The target is a tRNA adenosine deaminase-associated protein from Actinomycetes.

Target sequence: MSDEDSLDFAIVVYREDDIWEAETLPVALTSDLDGLIHALRQQPSMNGTIGLVAVGDEFFVALRVFGERVEVFLSDIAASWDFPLAQQALEYLDVPVPDEDELDAILQDEETALPAGDLSIFADLGLDEMELGILSGDIDLLPEDVLSSIAARLGFSEPFERAIDSVFG

Starting minibinder: PPHLSEGMEYVLYQIAVQFLKYGDEFIERAPENNKKVYQRWYDIFKKHGDPDEFIKEMREIFQ

Modelled complex:
Amino acid sequence: MSDEDSLDFAIVVYREDDIWEAETLPVALTSDLDGLIHALRQQPSMNGTIGLVAVGDEFFVALRVFGERVEVFLSDIAASWDFPLAQQALEYLDVPVPDEDELDAILQDEETALPAGDLSIFADLGLDEMELGILSGDIDLLPEDVLSSIAARLGFSEPFERAIDSVFG
Amino acid sequence: PPHLSEGMEYVLYQIAVQFLKYGDEFIERAPENNKKVYQRWYDIFKKHGDPDEFIKEMREIFQ
Repeated sequence: MSDEDSLDFAIVVYREDDIWEAETLPVALTSDLDGLIHALRQQPSMNGTIGLVAVGDEFFVALRVFGERVEVFLSDIAASWDFPLAQQALEYLDVPVPDEDELDAILQDEETALPAGDLSIFADLGLDEMELGILSGDIDLLPEDVLSSIAARLGFSEPFERAIDSVFG
Repeated sequence: PPHLSEGMEYVLYQIAVQFLKYGDEFIERAPENNKKVYQRWYDIFKKHGDPDEFIKEMREIFQ
């Protein structure tokens, strides 16, 4: 029996000579935040090096690295109950993993998805806090589709899609 | 009984900042699955229009 997860992937996105480039990272990094940060640092970019990570059909993580400064966005805090990357993201953000009973009581609607981290992570690139919140909260969208939408808004669809095609192709 | 943890306060505060910045538009554009909960929280937020006061009120609701 396959755990028919949607695919896990991690993509590094950076600018070189004012051109967006994107490359796949080893799939093992989709559960290794420190490894992701290290990998992004190997590809420095003037406006920060971007990491986009999809974990199945469950959640995504966005990263932005400016030398020693790291910005982290987790699309769904509830993923921290089951997924190491989400736990690591909350730990990085110094946000305790939420208690399941607490979240249920607060939401009163199990379909609500709540993000953690920096909603303004891409605001200077043209994807403001409200738009990222809309994309990350929509449970009808797969993480891969959300990341493709982010890539389109930020202007790097073509290299992003090429990188994804190389993983699945 | 549920109580408001520091992690949850952080998450709610970030949403209250969106309420402050975007007002009703944040709710109107929210995903359908989030609208009911966000509207409930926004009604609480509107009492003072301030994220710090919103958190204080949420603490009282879940204390």

All structures and effects on binding here are a model's predictions, not measurements.

The first step mutates the binder with G7D, Y22W and A30V, and predicted affinity stands below that of the starting design, our incumbent. In the incumbent, Tyr22 on helix 1 hydrogen-bonds to the target's Glu129 and packs against it and Met130, while Gly7 and Ala30 only graze the target. Tryptophan lacks tyrosine's hydroxyl, which may matter, but the variant has no reliable pose to check.

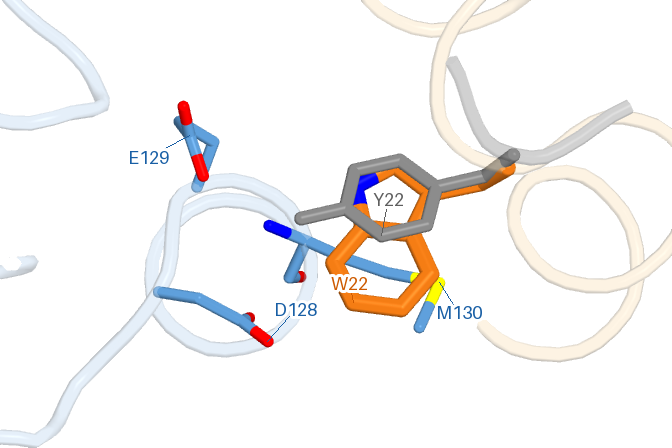
Y22W laid onto the earlier pose near the target's Asp128, Glu129 and Met130, with the old side chain gray, the new one orange and target residues blue. Dashes in these pictures mark polar contacts in a single prediction; only those that persist from model to model count as bonds in the text.

If S5L, G7D and R29Q are made, the binder is expected to bind worse. Leucine cannot reproduce the side-chain hydrogen bond from Ser5, in the opening loop, to the target's Glu102. Glutamine shortens Arg29, which rests on the target's Met130 and Ile134. With the pose uncertain, neither is a proven cause.

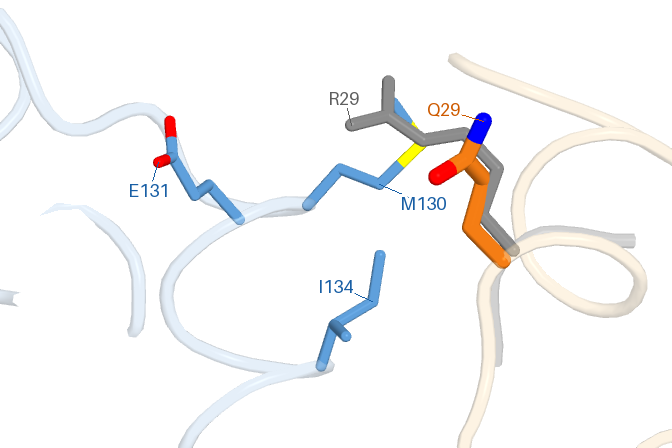
R29Q beside the target's Met130, Glu131 and Ile134.

The Y22Q and F62L variant looks, in the model, like a far worse binder than the incumbent. It removes aromatic rings from separate patches: Tyr22 on the target's Glu129 and Met130, and helix 4's Phe62 on the target's Ala105 and Ile106. Lost packing is a plausible explanation, though no dependable pose emerges.

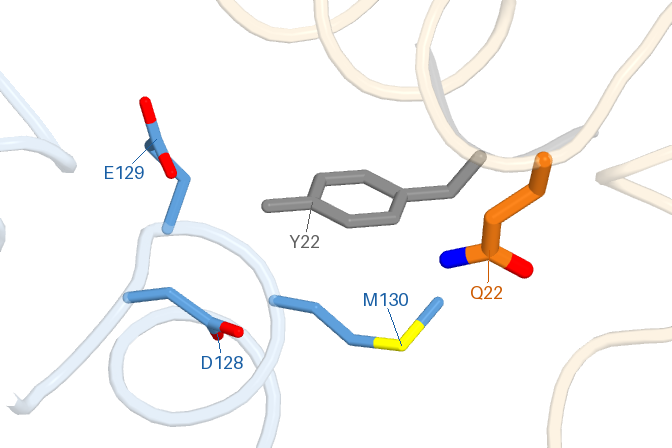
Y22Q near the target's Asp128, Glu129 and Met130.

When S5E, V11I and K21N are introduced, predicted binding holds about steady, and the incumbent stays. Ile11 sits on the target's Ile77 and Leu114, as valine did. The binder gives up Ser5's hydrogen bonds to Glu102 and Lys21's salt bridge to Glu129, while its Arg29 finds a salt bridge to the target's Glu131. Either the lost bonds are dispensable or the gains offset them.

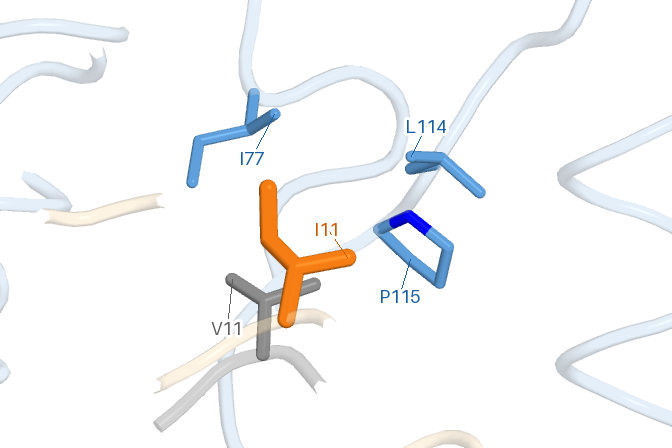
V11I with the target's Ile77, Leu114 and Pro115.

For the K21Y, F26Y and A30Y variant, modelled affinity falls sharply. Tyrosine cannot form Lys21's salt bridge, but the previous step tolerated that loss. Crowding seems likelier, since Phe26 and Ala30 already brush the target's Met130 and Ile134, respectively, and both grow. Without a trustworthy pose, this remains a guess.

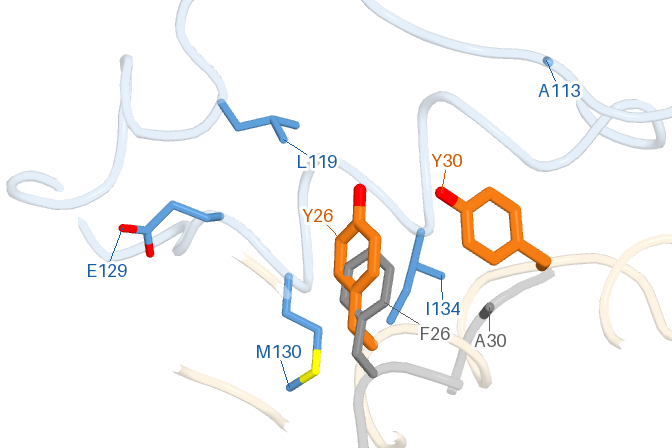
A30Y and F26Y laid onto the earlier pose, near the target's Glu129, Met130 and Ile134.

Next come S5T, G7N and Y10F, and the computed verdict is detrimental. Threonine branches the binder's Ser5, asparagine adds bulk at Gly7 beside the target's Val95 and Pro96, and phenylalanine strips the hydroxyl from Tyr10, which lies against that valine. The model cannot place this variant confidently, so the cause is unresolved.

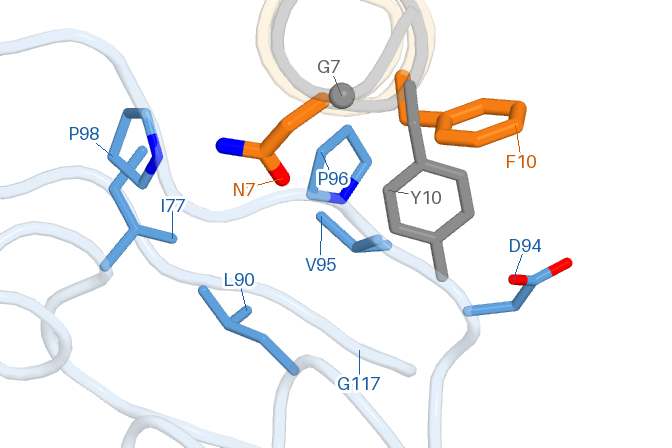
G7N and Y10F near the target's Val95, Pro96 and Pro98.

Predicted affinity after G7S and R29K stands far above the incumbent's, and both mutations carry forward. Where glycine hardly reached the target, Ser7 packs against its Pro96 and Pro98. Lys29, on helix 2, keeps arginine's contact with the target's Ile134 but not Met130. Helix 1 also engages more widely: Glu6 meets the target's Pro96, Leu12 meets Ile106, and Gln14 hydrogen-bonds to the backbone of Pro115. Serine may be just large enough to fill a gap beside the prolines, although the pair shares the credit.

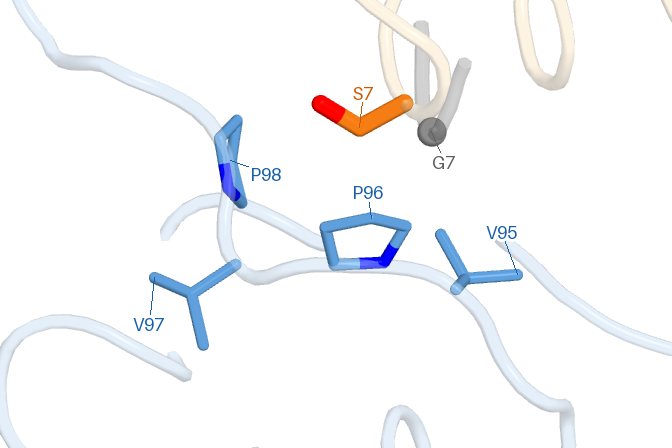
G7S beside the target's Val95, Pro96, Val97 and Pro98.

If S5P and N34F are made, the binder should, by prediction, bind far worse. Proline removes Ser5's hydroxyl and backbone NH, both hydrogen-bond donors suited to the target's Glu102. Phenylalanine puts a bulky ring on helix 3 where Asn34 rests against the target's Thr112. Either could disrupt the fit, but no credible pose shows how.

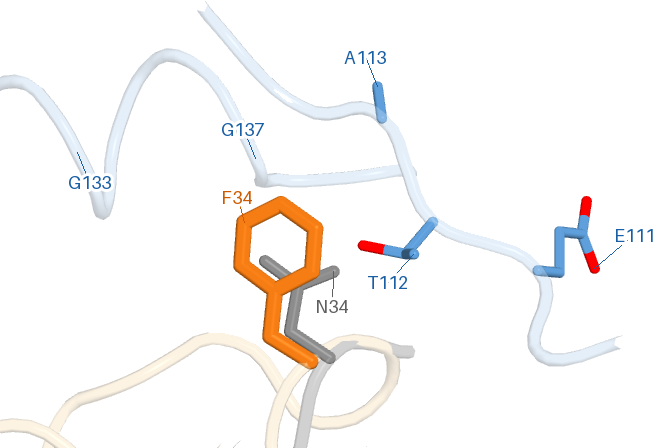
N34F near the target's Thr112, Ala113 and Gly137.

The N34Q, I44R and E57D variant looks like a worse binder in the prediction. The longer Gln34 turns asparagine's packing on the target's Thr112 into a hydrogen bond and reaches its Gly137. Binder positions 44 and 57 have no lasting target contact before or after, so the contacts do not explain the decline.

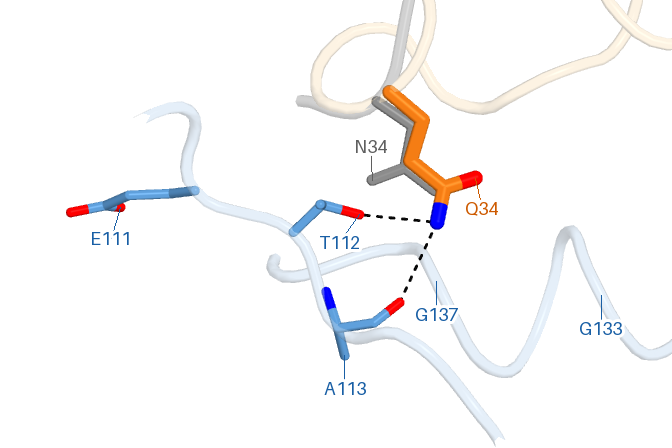
N34Q with the target's Thr112 and Gly137.

When Q18L, N34Q and K47E are introduced, predicted binding improves, making this the new incumbent. On helix 1, Leu18 trades glutamine's hydrogen bond to the backbone of the target's Glu129 for packing on Leu119, a natural partner for a greasy side chain, and still touches Glu129. Gln34 this time hydrogen-bonds to the backbone of the target's Ile134 and Gly137, and the binder's Phe26 gains contact with Ile134. Position 47 stays off the interface. Since N34Q also appeared in the previous step, its value may depend on its company.

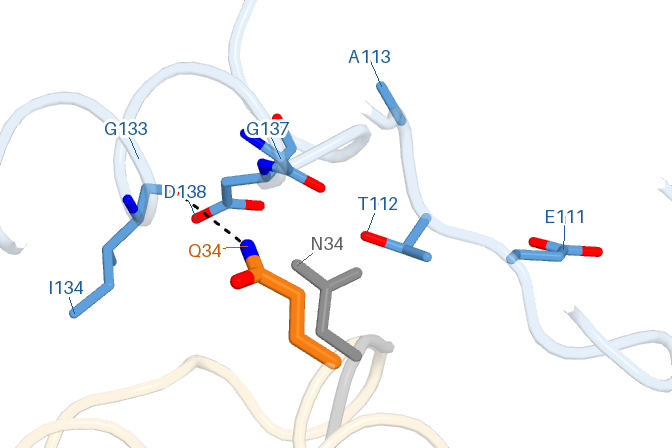
N34Q with the target's Thr112, Ile134 and Gly137.

For the L20K and R40K variant, computed affinity stays about level, so the incumbent remains. Lys40, on helix 3, packs against and hydrogen-bonds to the target's Gln108 just as arginine did, consistent with both being long hydrogen-bond donors. Binder position 20 makes no consistent contact either way.

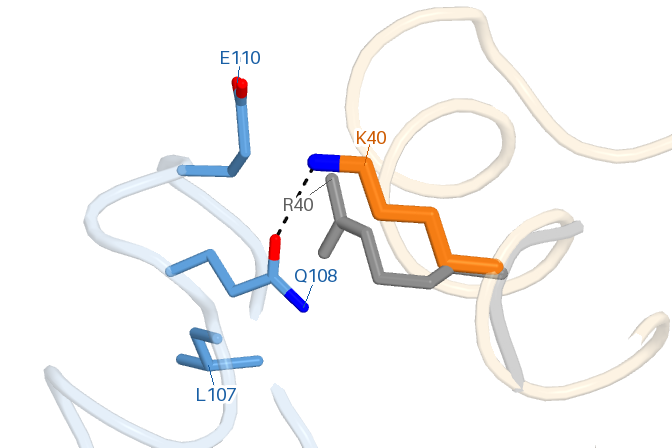
R40K beside the target's Leu107, Gln108 and Glu110.

Pairing K35R with R40K earns a predicted verdict of inconsequential, and neither is kept. Binder position 35 stays clear of the target. Lys40 now only skims the target's Gln108, which suggests that this hydrogen bond contributes little.

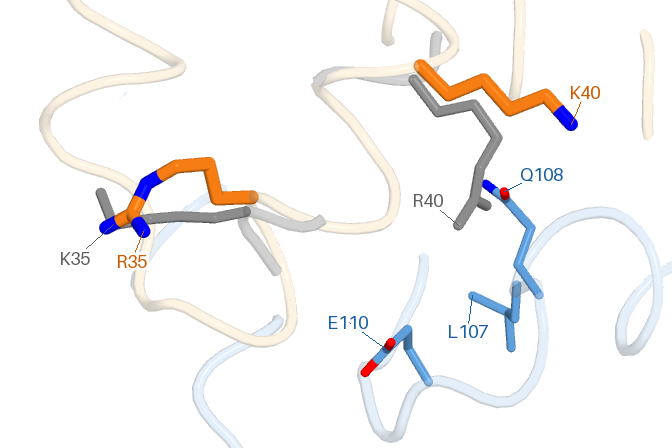
R40K and K35R, with the target's Leu107, Gln108 and Glu110.

Modelled affinity after L4Y and F62Y stands below the incumbent's. Tyr62 keeps phenylalanine's packing on the target's Ala105 and Ile106 and hydrogen-bonds to Gln108, while the binder's Arg40 loses its bond to that residue. Tyr4 swaps leucine's faint contacts for a backbone hydrogen bond to the target's Glu102. The contacts offer no clear reason for the drop, and new hydrogen bonds evidently guarantee nothing.

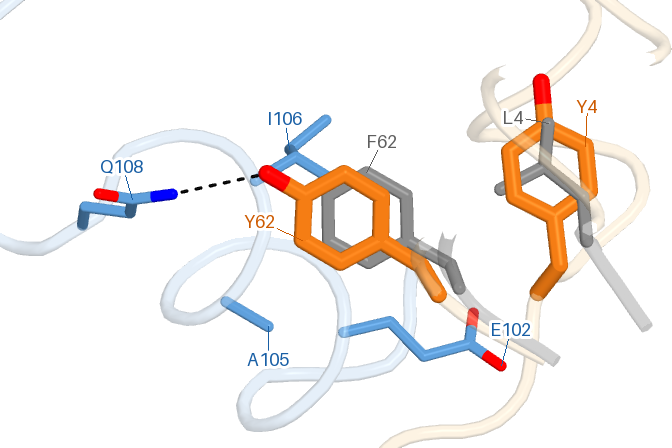
F62Y and L4Y with the target's Glu102, Ala105, Ile106 and Gln108.

If L4Q and V37A are made, the model expects far worse binding. Gln4 is as marginal a contact as leucine was. Val37 on helix 3, however, packed against the target's Leu107 and Glu110, whereas the smaller alanine touches Leu114 in a shifted pose. The binder's Ser7 leaves Pro98, and its Gln14 loses the bond to Pro115. Valine's bulk may help hold the whole binder in register.

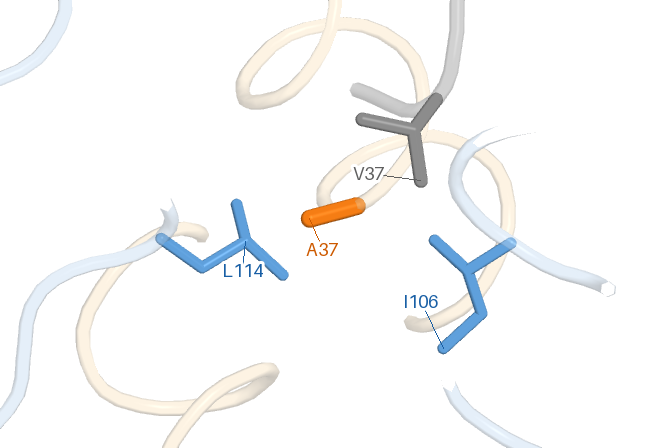
V37A with the old binder laid onto the new pose, near the target's Ile106 and Leu114.

The L18T and K36F variant looks like a far worse binder, as modelled. Phe36 packs on the target's Glu110 as lysine did, though without a complementary charge. The short, polar Thr18 scarcely reaches the target's Leu119 and Glu129, where leucine packed against both. Lost hydrophobic contact and lost charge could each contribute.

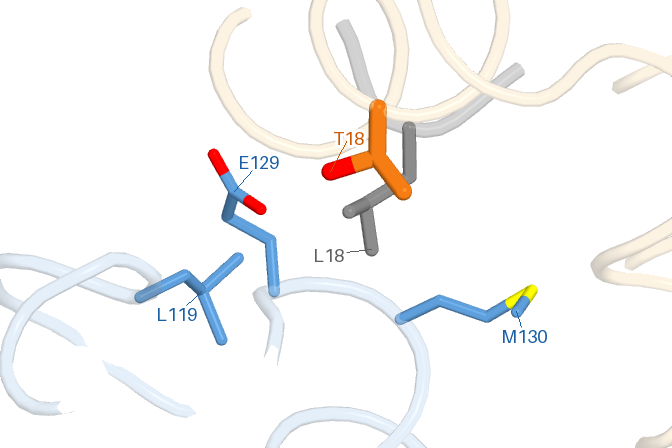
L18T near the target's Leu119, Glu129 and Met130.

When L4F and V11T are introduced, predicted binding declines. Phe4 gains packing on the target's Glu102 and Ile106. Thr11 still touches the target's Leu114 but brings a hydroxyl to a greasy spot, a possible cost given that isoleucine was tolerated here. Hydrogen bonds also reshuffle, with the binder's Ser7 and Asn33 finding new partners and its Gln14 losing Pro115.

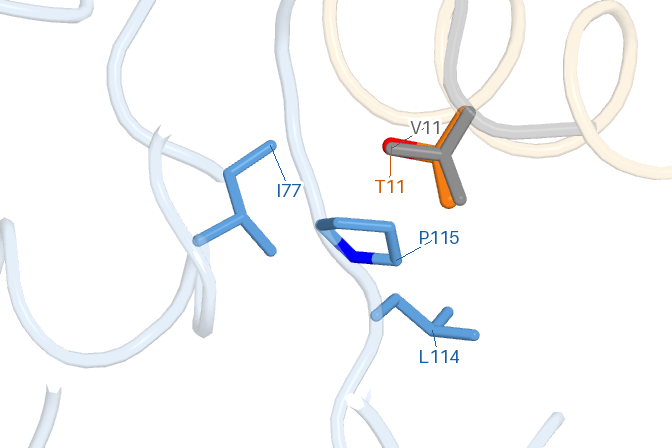
V11T with the target's Ile77, Leu114 and Pro115.

The best design overall carries G7S, Q18L, R29K, N34Q and K47E. It is predicted to bind far better than the start, with a confidently modelled interface.

Final sequence: PPHLSESMEYVLYQIAVLFLKYGDEFIEKAPENQKKVYQRWYDIFKEHGDPDEFIKEMREIFQ

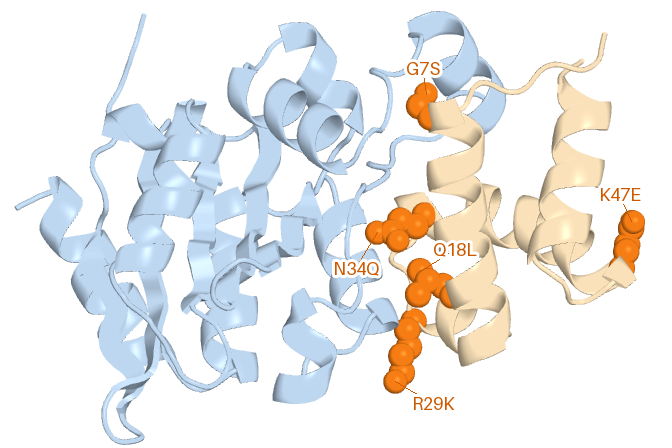
The final complex, with the target pale blue, the binder pale orange and side chains that differ from the start as orange spheres.

The predictions favor a binder that covers this target's hydrophobic patches with well-sized nonpolar side chains. The binder's Met8, Leu12, Trp41 and Phe62 gather around the target's Ile106, with Val11 on Leu114, Leu18 on Leu119 and Val37 on Leu107. Its aromatic Tyr22 and Phe26 cover the target's Met130.

Around that packing, the predictions favor a small serine at binder position 7 beside the target's prolines, and glutamines at 14 and 34 that reach the target's backbone. Lysine suits binder position 29, and either arginine or lysine serves at 40.

Because the mutations came in groups, the warnings are tentative. The predictions argue against shrinking binder positions 18 or 37, making 11 polar, replacing Tyr22 or Phe62, putting aspartate or asparagine at 7, and forcing large rings into 30 or 34.